# Reading the interface between a minibinder and an HK97 gp10 family phage protein

The target, an HK97 gp10 family phage protein from Actinomycetota (possibly one domain of it): MERAAVDIDLLAASLRADSSDAGTFVEGLARKLEDLLPGRVKVQRSRSGMFGPKVVRKIAVEAGGQRLELQRTEGNAVETKLARVSGGIVLKSEPVTTDVWLSTLGQVLQAEAERSEQIRQALERLLLN

The starting binder, 63 residues long: SLLELRLAIAVVRAEARRRAENGGRGWLTREDVDRIYRNLRRRYPRYGAIIDFAFSAIRRIMQ

Predicted starting complex, target first:
């Protein structure tokens, strides 16, 4: 238990140390999700300033009556939310920790791998290579 | 990146739980899980303790 708590704290500290690189994380995640879940991922991009390139601002993944949202906020932070959706209507939306968000995303990816040989093969490449 | 590592762990954990609920059936075998563990340890040497902790829990689920 103590080692588990220390390992979790180390993981959290590592995320804070990487916060200055949130854009790189978000860009890489968007590309991976678009590959893994075509047609279920919406990515919003906008320019960074007047002359900047388009960068990812928000990622939304739709699965099983849930919408998993990750959004860049001011500075170099992200907000992660889970929304329950029925018939295109948001019934409940709440902020969650990134740990909860990633765990939920993992469940979505696992479930999709059960339904799709193409997604399963893509996940195997990610996991085994 | 740490985010990629966390996602990989989350996927494997989710599959392990699904196998436990499905009588040990799933698309990742115990051998696959061992290979993934070795790959992650190789790719993310700075995070070995986190990987060890996560996979000890995953293996317990699969037993």
């Amino acid at each position: 238990m103590e080692r588990a708590a220390v390992d979790i704290d180390l993981l959290a500290a590592s995320l804070r140390a990487d916060s200055s690189d949130a854009g790189t994380f978000v860009e890489g995640l968007a590309r991976k999700l678009e590959d893994l879940l075509p047609g279920r991922v919406k990515v919003q991009r906008s320019r960074s300033g007047m002359f900047g390139p388009k960068v990812v601002r928000k990622i939304a993944v739709e699965a099983g009556g849930q919408r998993l949202e990750l959004q860049r906020t001011e500075g170099n932070a992200v907000e992660t939310k889970l929304a329950r959706v029925s018939g295109g209507i948001v019934l409940k939306s709440e902020p969650v920790t990134t740990d909860v968000w990633l765990s939920t995303l993992g469940q979505v990816l696992q479930a999709e791998a059960e339904r799709s040989e193409q997604i399963r093969q893509a996940l195997e490449r990610l996991l085994l290579n | 990146s740490l985010l990629e590592l966390r996602l990989a762990i989350a996927v494997v954990r989710a599959e392990a739980r699904r196998r436990a609920e499905n009588g040990g059936r799933g698309w990742l075998t115990r051998e696959d899980v061992d290979r993934i563990y070795r790959n992650l340890r190789r790719r993310y040497p700075r995070y070995g303790a986190i990987i060890d902790f996560a996979f000890s829990a995953i293996r317990r689920i699969m037993q």

The site is mostly helical. It combines hydrophobic target residues, including L11, F25, L102, L109 and L127, with charged ones such as K32, D99, E114 and E124. The binder has three helices, and the first supplies most of the contacts. All structures and binding effects described here are computed, not measured. Swaps always refer to the binder, and each variant builds on the best design so far.

## 1. A10D, V11F, R43M

In helix 1, binder A10 grazes target L102, S103 and G106, and V11 rests on target L109. Binder R43, in helix 2, meets target N129. Do A10D, V11F and R43M make predicted binding better or worse?

Prediction: Worse. No reliable pose emerges. Added charge and bulk may fit poorly among the target's leucines, but no single swap can be blamed.

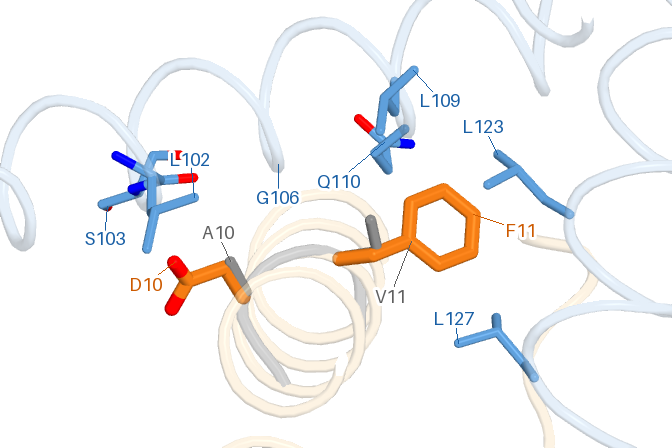
V11F and A10D overlaid on the earlier pose near target L102, G106 and L109, with old side chains gray, new ones orange and target residues blue. Dashes in these pictures mark polar contacts in a single prediction; the text counts only contacts that most of the models share.

## 2. L2E, L7A, A8V

Along helix 1, L2 touches target L11, S14 and L15, L7 meets target L105 and L109, and A8 skims target L127. True or false: L2E, L7A and A8V boost predicted affinity?

Prediction: False; it falls. The binder's placement is uncertain, though removing two leucines plausibly costs hydrophobic contact.

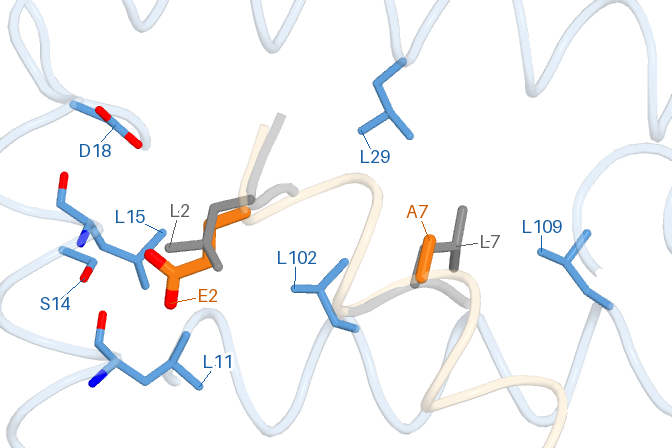
L7A and L2E overlaid on the earlier pose near target L11, L15 and L109.

## 3. L2I

Binder L2 lies against target L11, S14 and L15. Would L2I alone be a step backward?

Prediction: Yes, modelled binding worsens. Isoleucine is similarly hydrophobic but branches nearer the backbone. Without a dependable pose, contacts cannot explain the loss.

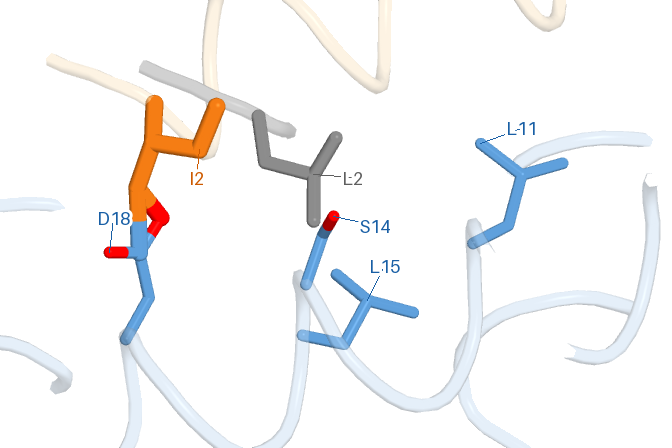
L2I beside target L11, S14 and L15.

## 4. L2F, L3F, I50K

Binder L2 contacts target L11, S14 and L15, while its neighbor L3 meets target F25 and L29. In helix 3, I50 also touches target L11. Does the L2F, L3F, I50K variant lose or gain predicted affinity?

Prediction: It loses affinity in the model. No clear pose results; the rings may crowd the site, or lysine may suit target L11 poorly.

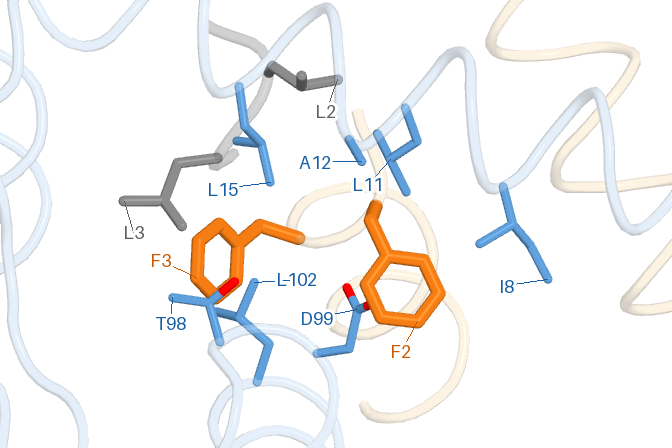
L3F and L2F overlaid on the earlier pose near target L11, L15 and L102.

## 5. L3Y, V11L, R43S

Binder L3 touches target F25 and L29, V11 touches target L109, and R43 reaches target N129. Is binding expected to be better or worse with L3Y, V11L and R43S?

Prediction: Worse. The binder cannot be placed reliably, so the effects of two larger side chains and one shorter one remain unresolved.

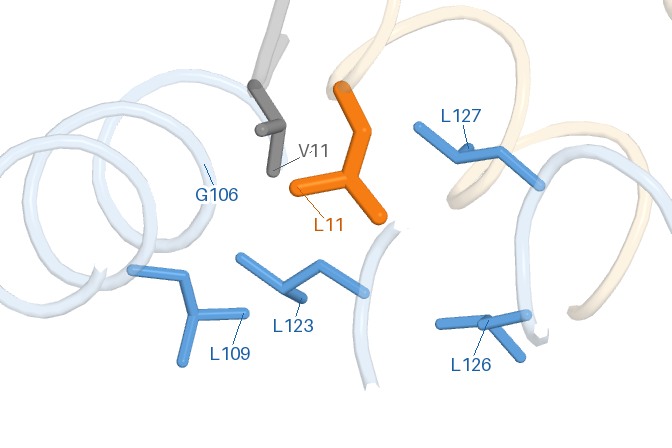
V11L beside target G106, L109 and L123.

## 6. L7F, I36L, A49L

Binder L7 sits against target L105 and L109, and helix 2's I36 against target L127 and L128. Helix 3's A49 has no stable partner. True or false: L7F, I36L and A49L raise predicted affinity?

Prediction: False; it drops. With no trustworthy pose, the cause is unclear, but keeping side chains hydrophobic is evidently not enough.

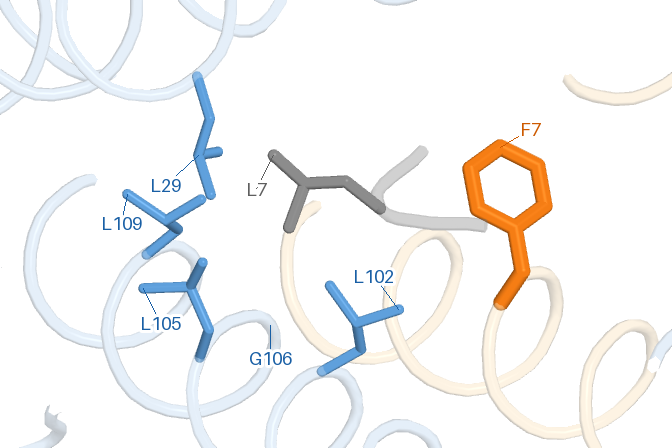
L7F overlaid on the earlier pose near target L29, L105 and L109.

## 7. S1Y, A14S, F53W

Binder S1 makes no lasting contact, helix 1's A14 meets target Q107 and Q110, and helix 3's F53 covers target A4 and D7. Would S1Y, A14S and F53W set the binder back?

Prediction: Yes, computed binding weakens, and the start remains the best design so far. The pose is uncertain; serine might destabilize the helix, or tryptophan might be too large.

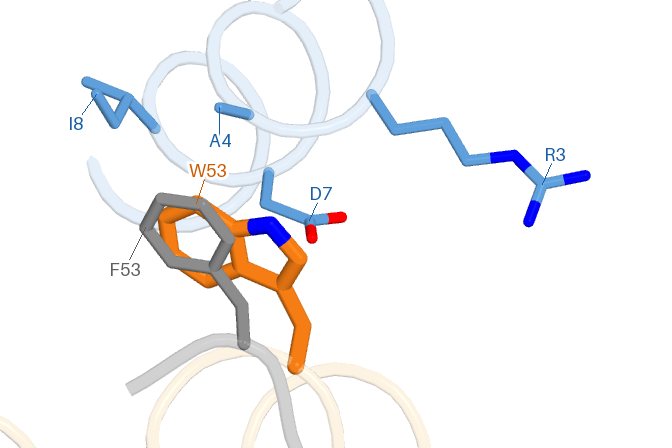
F53W overlaid on the earlier pose near target A4 and D7.

## 8. D32K

Binder D32, in helix 2, only brushes target L128. Does D32K lose or gain predicted affinity?

Prediction: It gains, and D32K is carried forward. The lysine forms a salt bridge with target E124, which probably outweighs its closeness to the positive target R120. Elsewhere, binder L7 trades target L109 for L102, binder L3 loses target L29, and binder E4 stops packing against target K32.

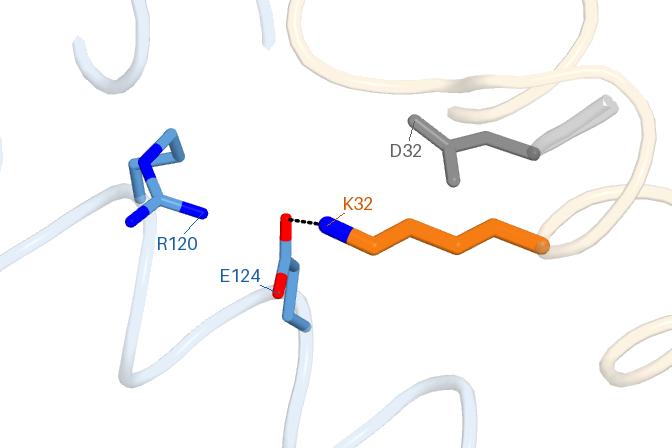
D32K beside target R120 and E124.

## 9. R6I, A8E, R35K

Binder R6, in helix 1, forms a salt bridge with target D99 and touches target L15 and L102. Binder A8 grazes target L127, and helix 2's R35 meets target L128. Do R6I, A8E and R35K leave modelled binding better or worse?

Prediction: Worse. Binder I6 and K35 retain the leucine contacts, and E8 lies against target L127. The salt bridge disappears, a likely cost, although placing glutamate beside leucine could also hurt.

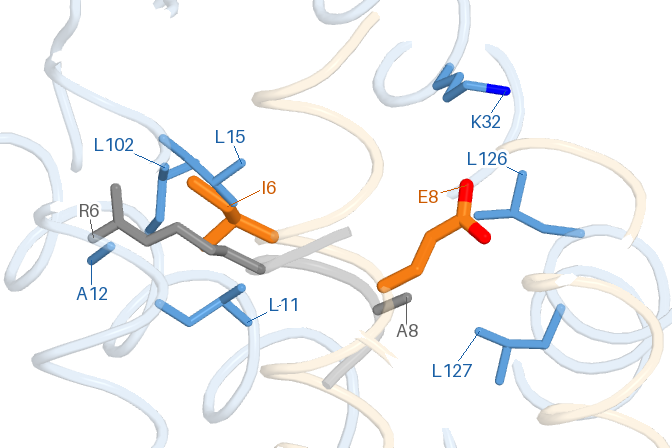
R6I and A8E beside target L15, L102 and L127.

## 10. G48P

Binder G48, early in helix 3, has no consistent target contact. True or false: G48P boosts predicted affinity?

Prediction: False; it stays about level, and the swap is not kept. Proline also finds no partner, and is probably tolerated because it sits where the helix begins. Binder L7 regains target L109 while binder R6 loses target L15.

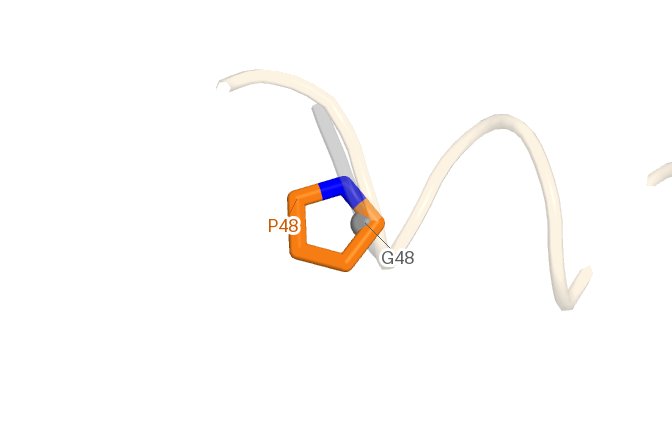
G48P, with no target residue close enough to draw.

## 11. L3Y, A49R, A57S

Binder L3 rests on target F25, while A49 and A57 in helix 3 lack steady partners. Would L3Y, A49R and A57S be a step backward?

Prediction: No, a step forward in computed binding, and all three are kept. Binder Y3 still meets target F25, binder R49 and S57 make no stable contact, and binder L7 picks up target L109. Aromatic pairing may help, but L3Y is not isolated and also appears in the weaker variant 5.

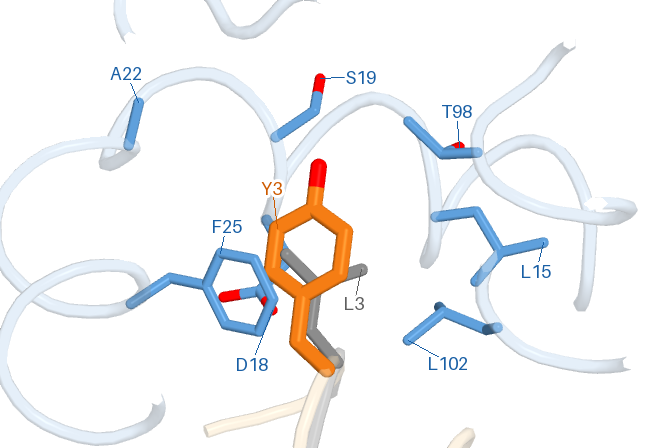
L3Y beside target A22 and F25.

## 12. V11T

Binder V11 nestles among target G106, L109 and L123. Does V11T lose or gain predicted affinity?

Prediction: It loses a great deal, leaving no reliable pose. Threonine has nearly valine's shape, so the likely problem is a hydroxyl in hydrophobic surroundings.

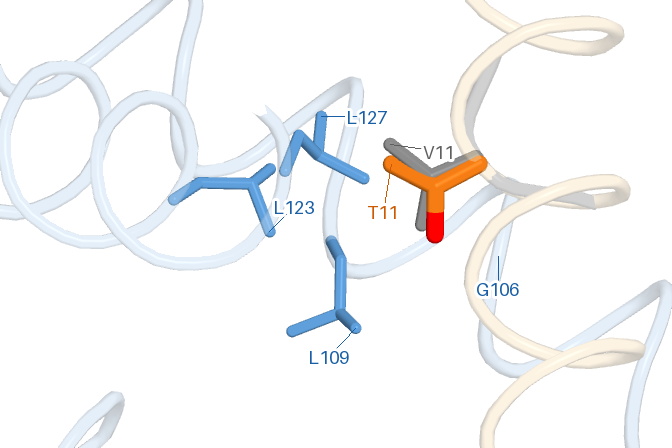
V11T overlaid on the earlier pose near target G106, L109 and L123.

## 13. L2I

Binder L2 now touches just target L15. Does L2I make expected binding better or worse than in the best design so far?

Prediction: Better, and it is kept. The backbone of I2 hydrogen-bonds to target D21, and binder I50 gains target L10, suggesting a small repositioning. The same swap loses in variant 3, so its value appears to depend on the intervening changes.

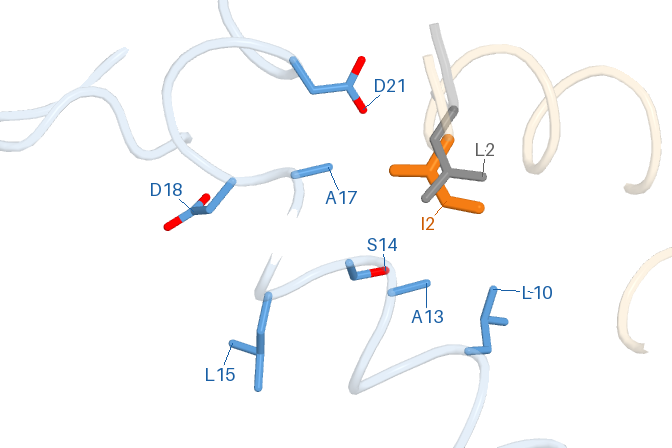
L2I beside target L15, D18 and D21.

## 14. V11I, E15L, R18L

Binder V11 contacts target G106, L109 and L123. Further along helix 1, E15 hydrogen-bonds to target Q110, while R18 touches that glutamine and forms a salt bridge with target E114. True or false: V11I, E15L and R18L increase predicted affinity?

Prediction: False; it falls sharply. The pose shifts: I11 keeps only target L109, the new L15 touches target Q110, and L18 meets target Q107 and Q110. Salt bridges to target E114 and D99 both vanish, probably outweighing new packing elsewhere on helix 1.

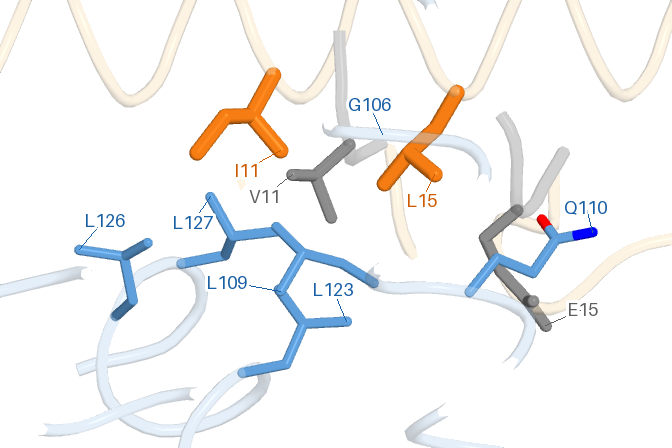
V11I and E15L beside target L109, Q110 and L123.

## 15. V11N, R18H, I36P

Binder V11 sits among target G106, L109 and L123, R18 pairs with target E114, and I36 leans on target L127 and L128. Would V11N, R18H and I36P be a setback?

Prediction: Yes, modelled binding is far worse, with no dependable pose. Each swap is suspect: asparagine is polar, histidine is mostly uncharged, and proline can break a helix.

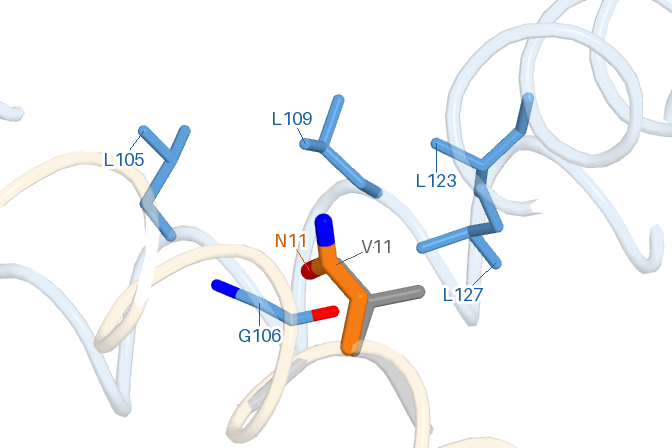
V11N overlaid on the earlier pose near target G106, L109 and L123.

## 16. L7F, A8L, E15A

Binder L7 touches target L102, L105 and L109, A8 skims target L127, and E15 hydrogen-bonds to target Q110. Does the L7F, A8L, E15A variant lose or gain predicted affinity?

Prediction: It gains, and all three swaps carry forward. F7 keeps the old contacts and adds target F25, L29 and L126, while L8 settles against target L126 and L127. Fuller hydrophobic packing probably offsets the lost hydrogen bond and binder V11's loss of target G106 and L109. No swap earns the credit alone, and L7F also appears in the weaker variant 6.

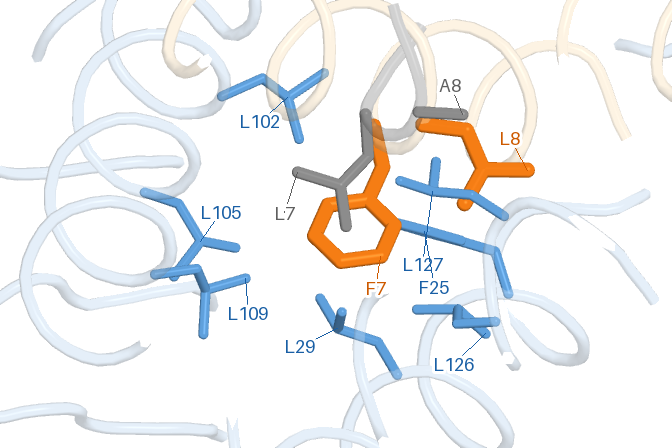
L7F and A8L beside target F25, L29, L126 and L127.

## 17. A54Q

Binder A54, in helix 3, has no regular target partner. Does A54Q make computed binding better or worse?

Prediction: Neither; it looks about equal, so alanine stays. Glutamine hydrogen-bonds to target D7, but that may merely replace bonds to water.

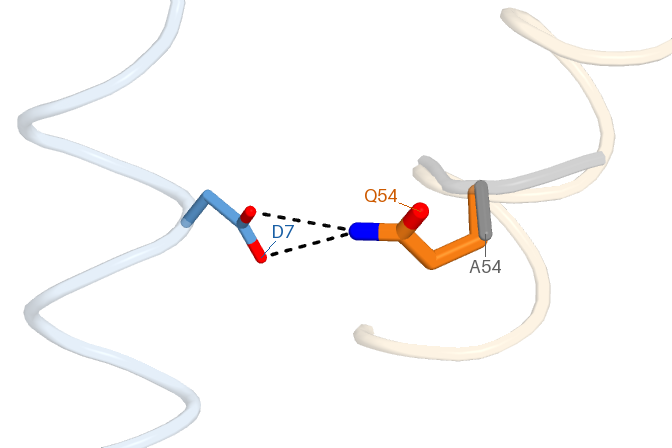
A54Q beside target D7.

## 18. S1R

Binder S1, at the chain's tip, now lies against target D21. True or false: S1R boosts predicted affinity?

Prediction: False; it declines, so serine stays. Arginine hardly contacts target D21 despite their opposite charges, suggesting that the small residue fits better.

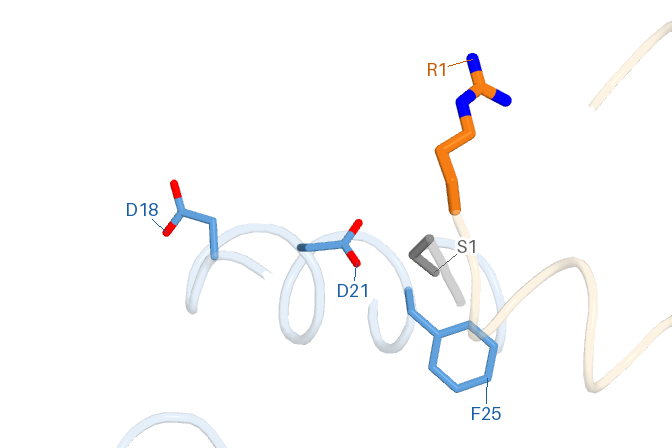
S1R beside target D18, D21 and F25.

## What this target wants from a binder

Variant 16 is the best overall, carrying L2I, L3Y, L7F, A8L, E15A, D32K, A49R and A57S. It is predicted to bind far better than the start, with a confidently modelled interface.

Its sequence: SIYELRFLIAVVRAAARRRAENGGRGWLTREKVDRIYRNLRRRYPRYGRIIDFAFSSIRRIMQ

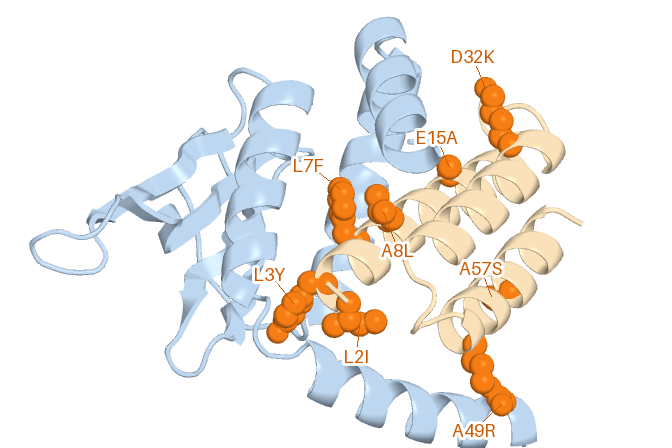
The whole final complex, with the target pale blue, the binder pale orange and side chains that differ from the start as orange spheres.

The predictions favor a hydrophobic face on binder helix 1: aromatic Y3 and F7 against target F25, with F7 and L8 covering the target's leucines. Binder position 11 appears to need a compact, nonpolar side chain. Every variant replacing its valine fares worse, although only threonine is tested alone. Binder I36, I50 and F53 extend the packing from the other helices.

Around that face, the predictions favor positive binder residues opposite the target's acids: R6 with D99, R18 with E114, and K32 with E124. They argue against giving up those salt bridges, adding polarity or bulk at binder position 11, or placing arginine at binder position 1.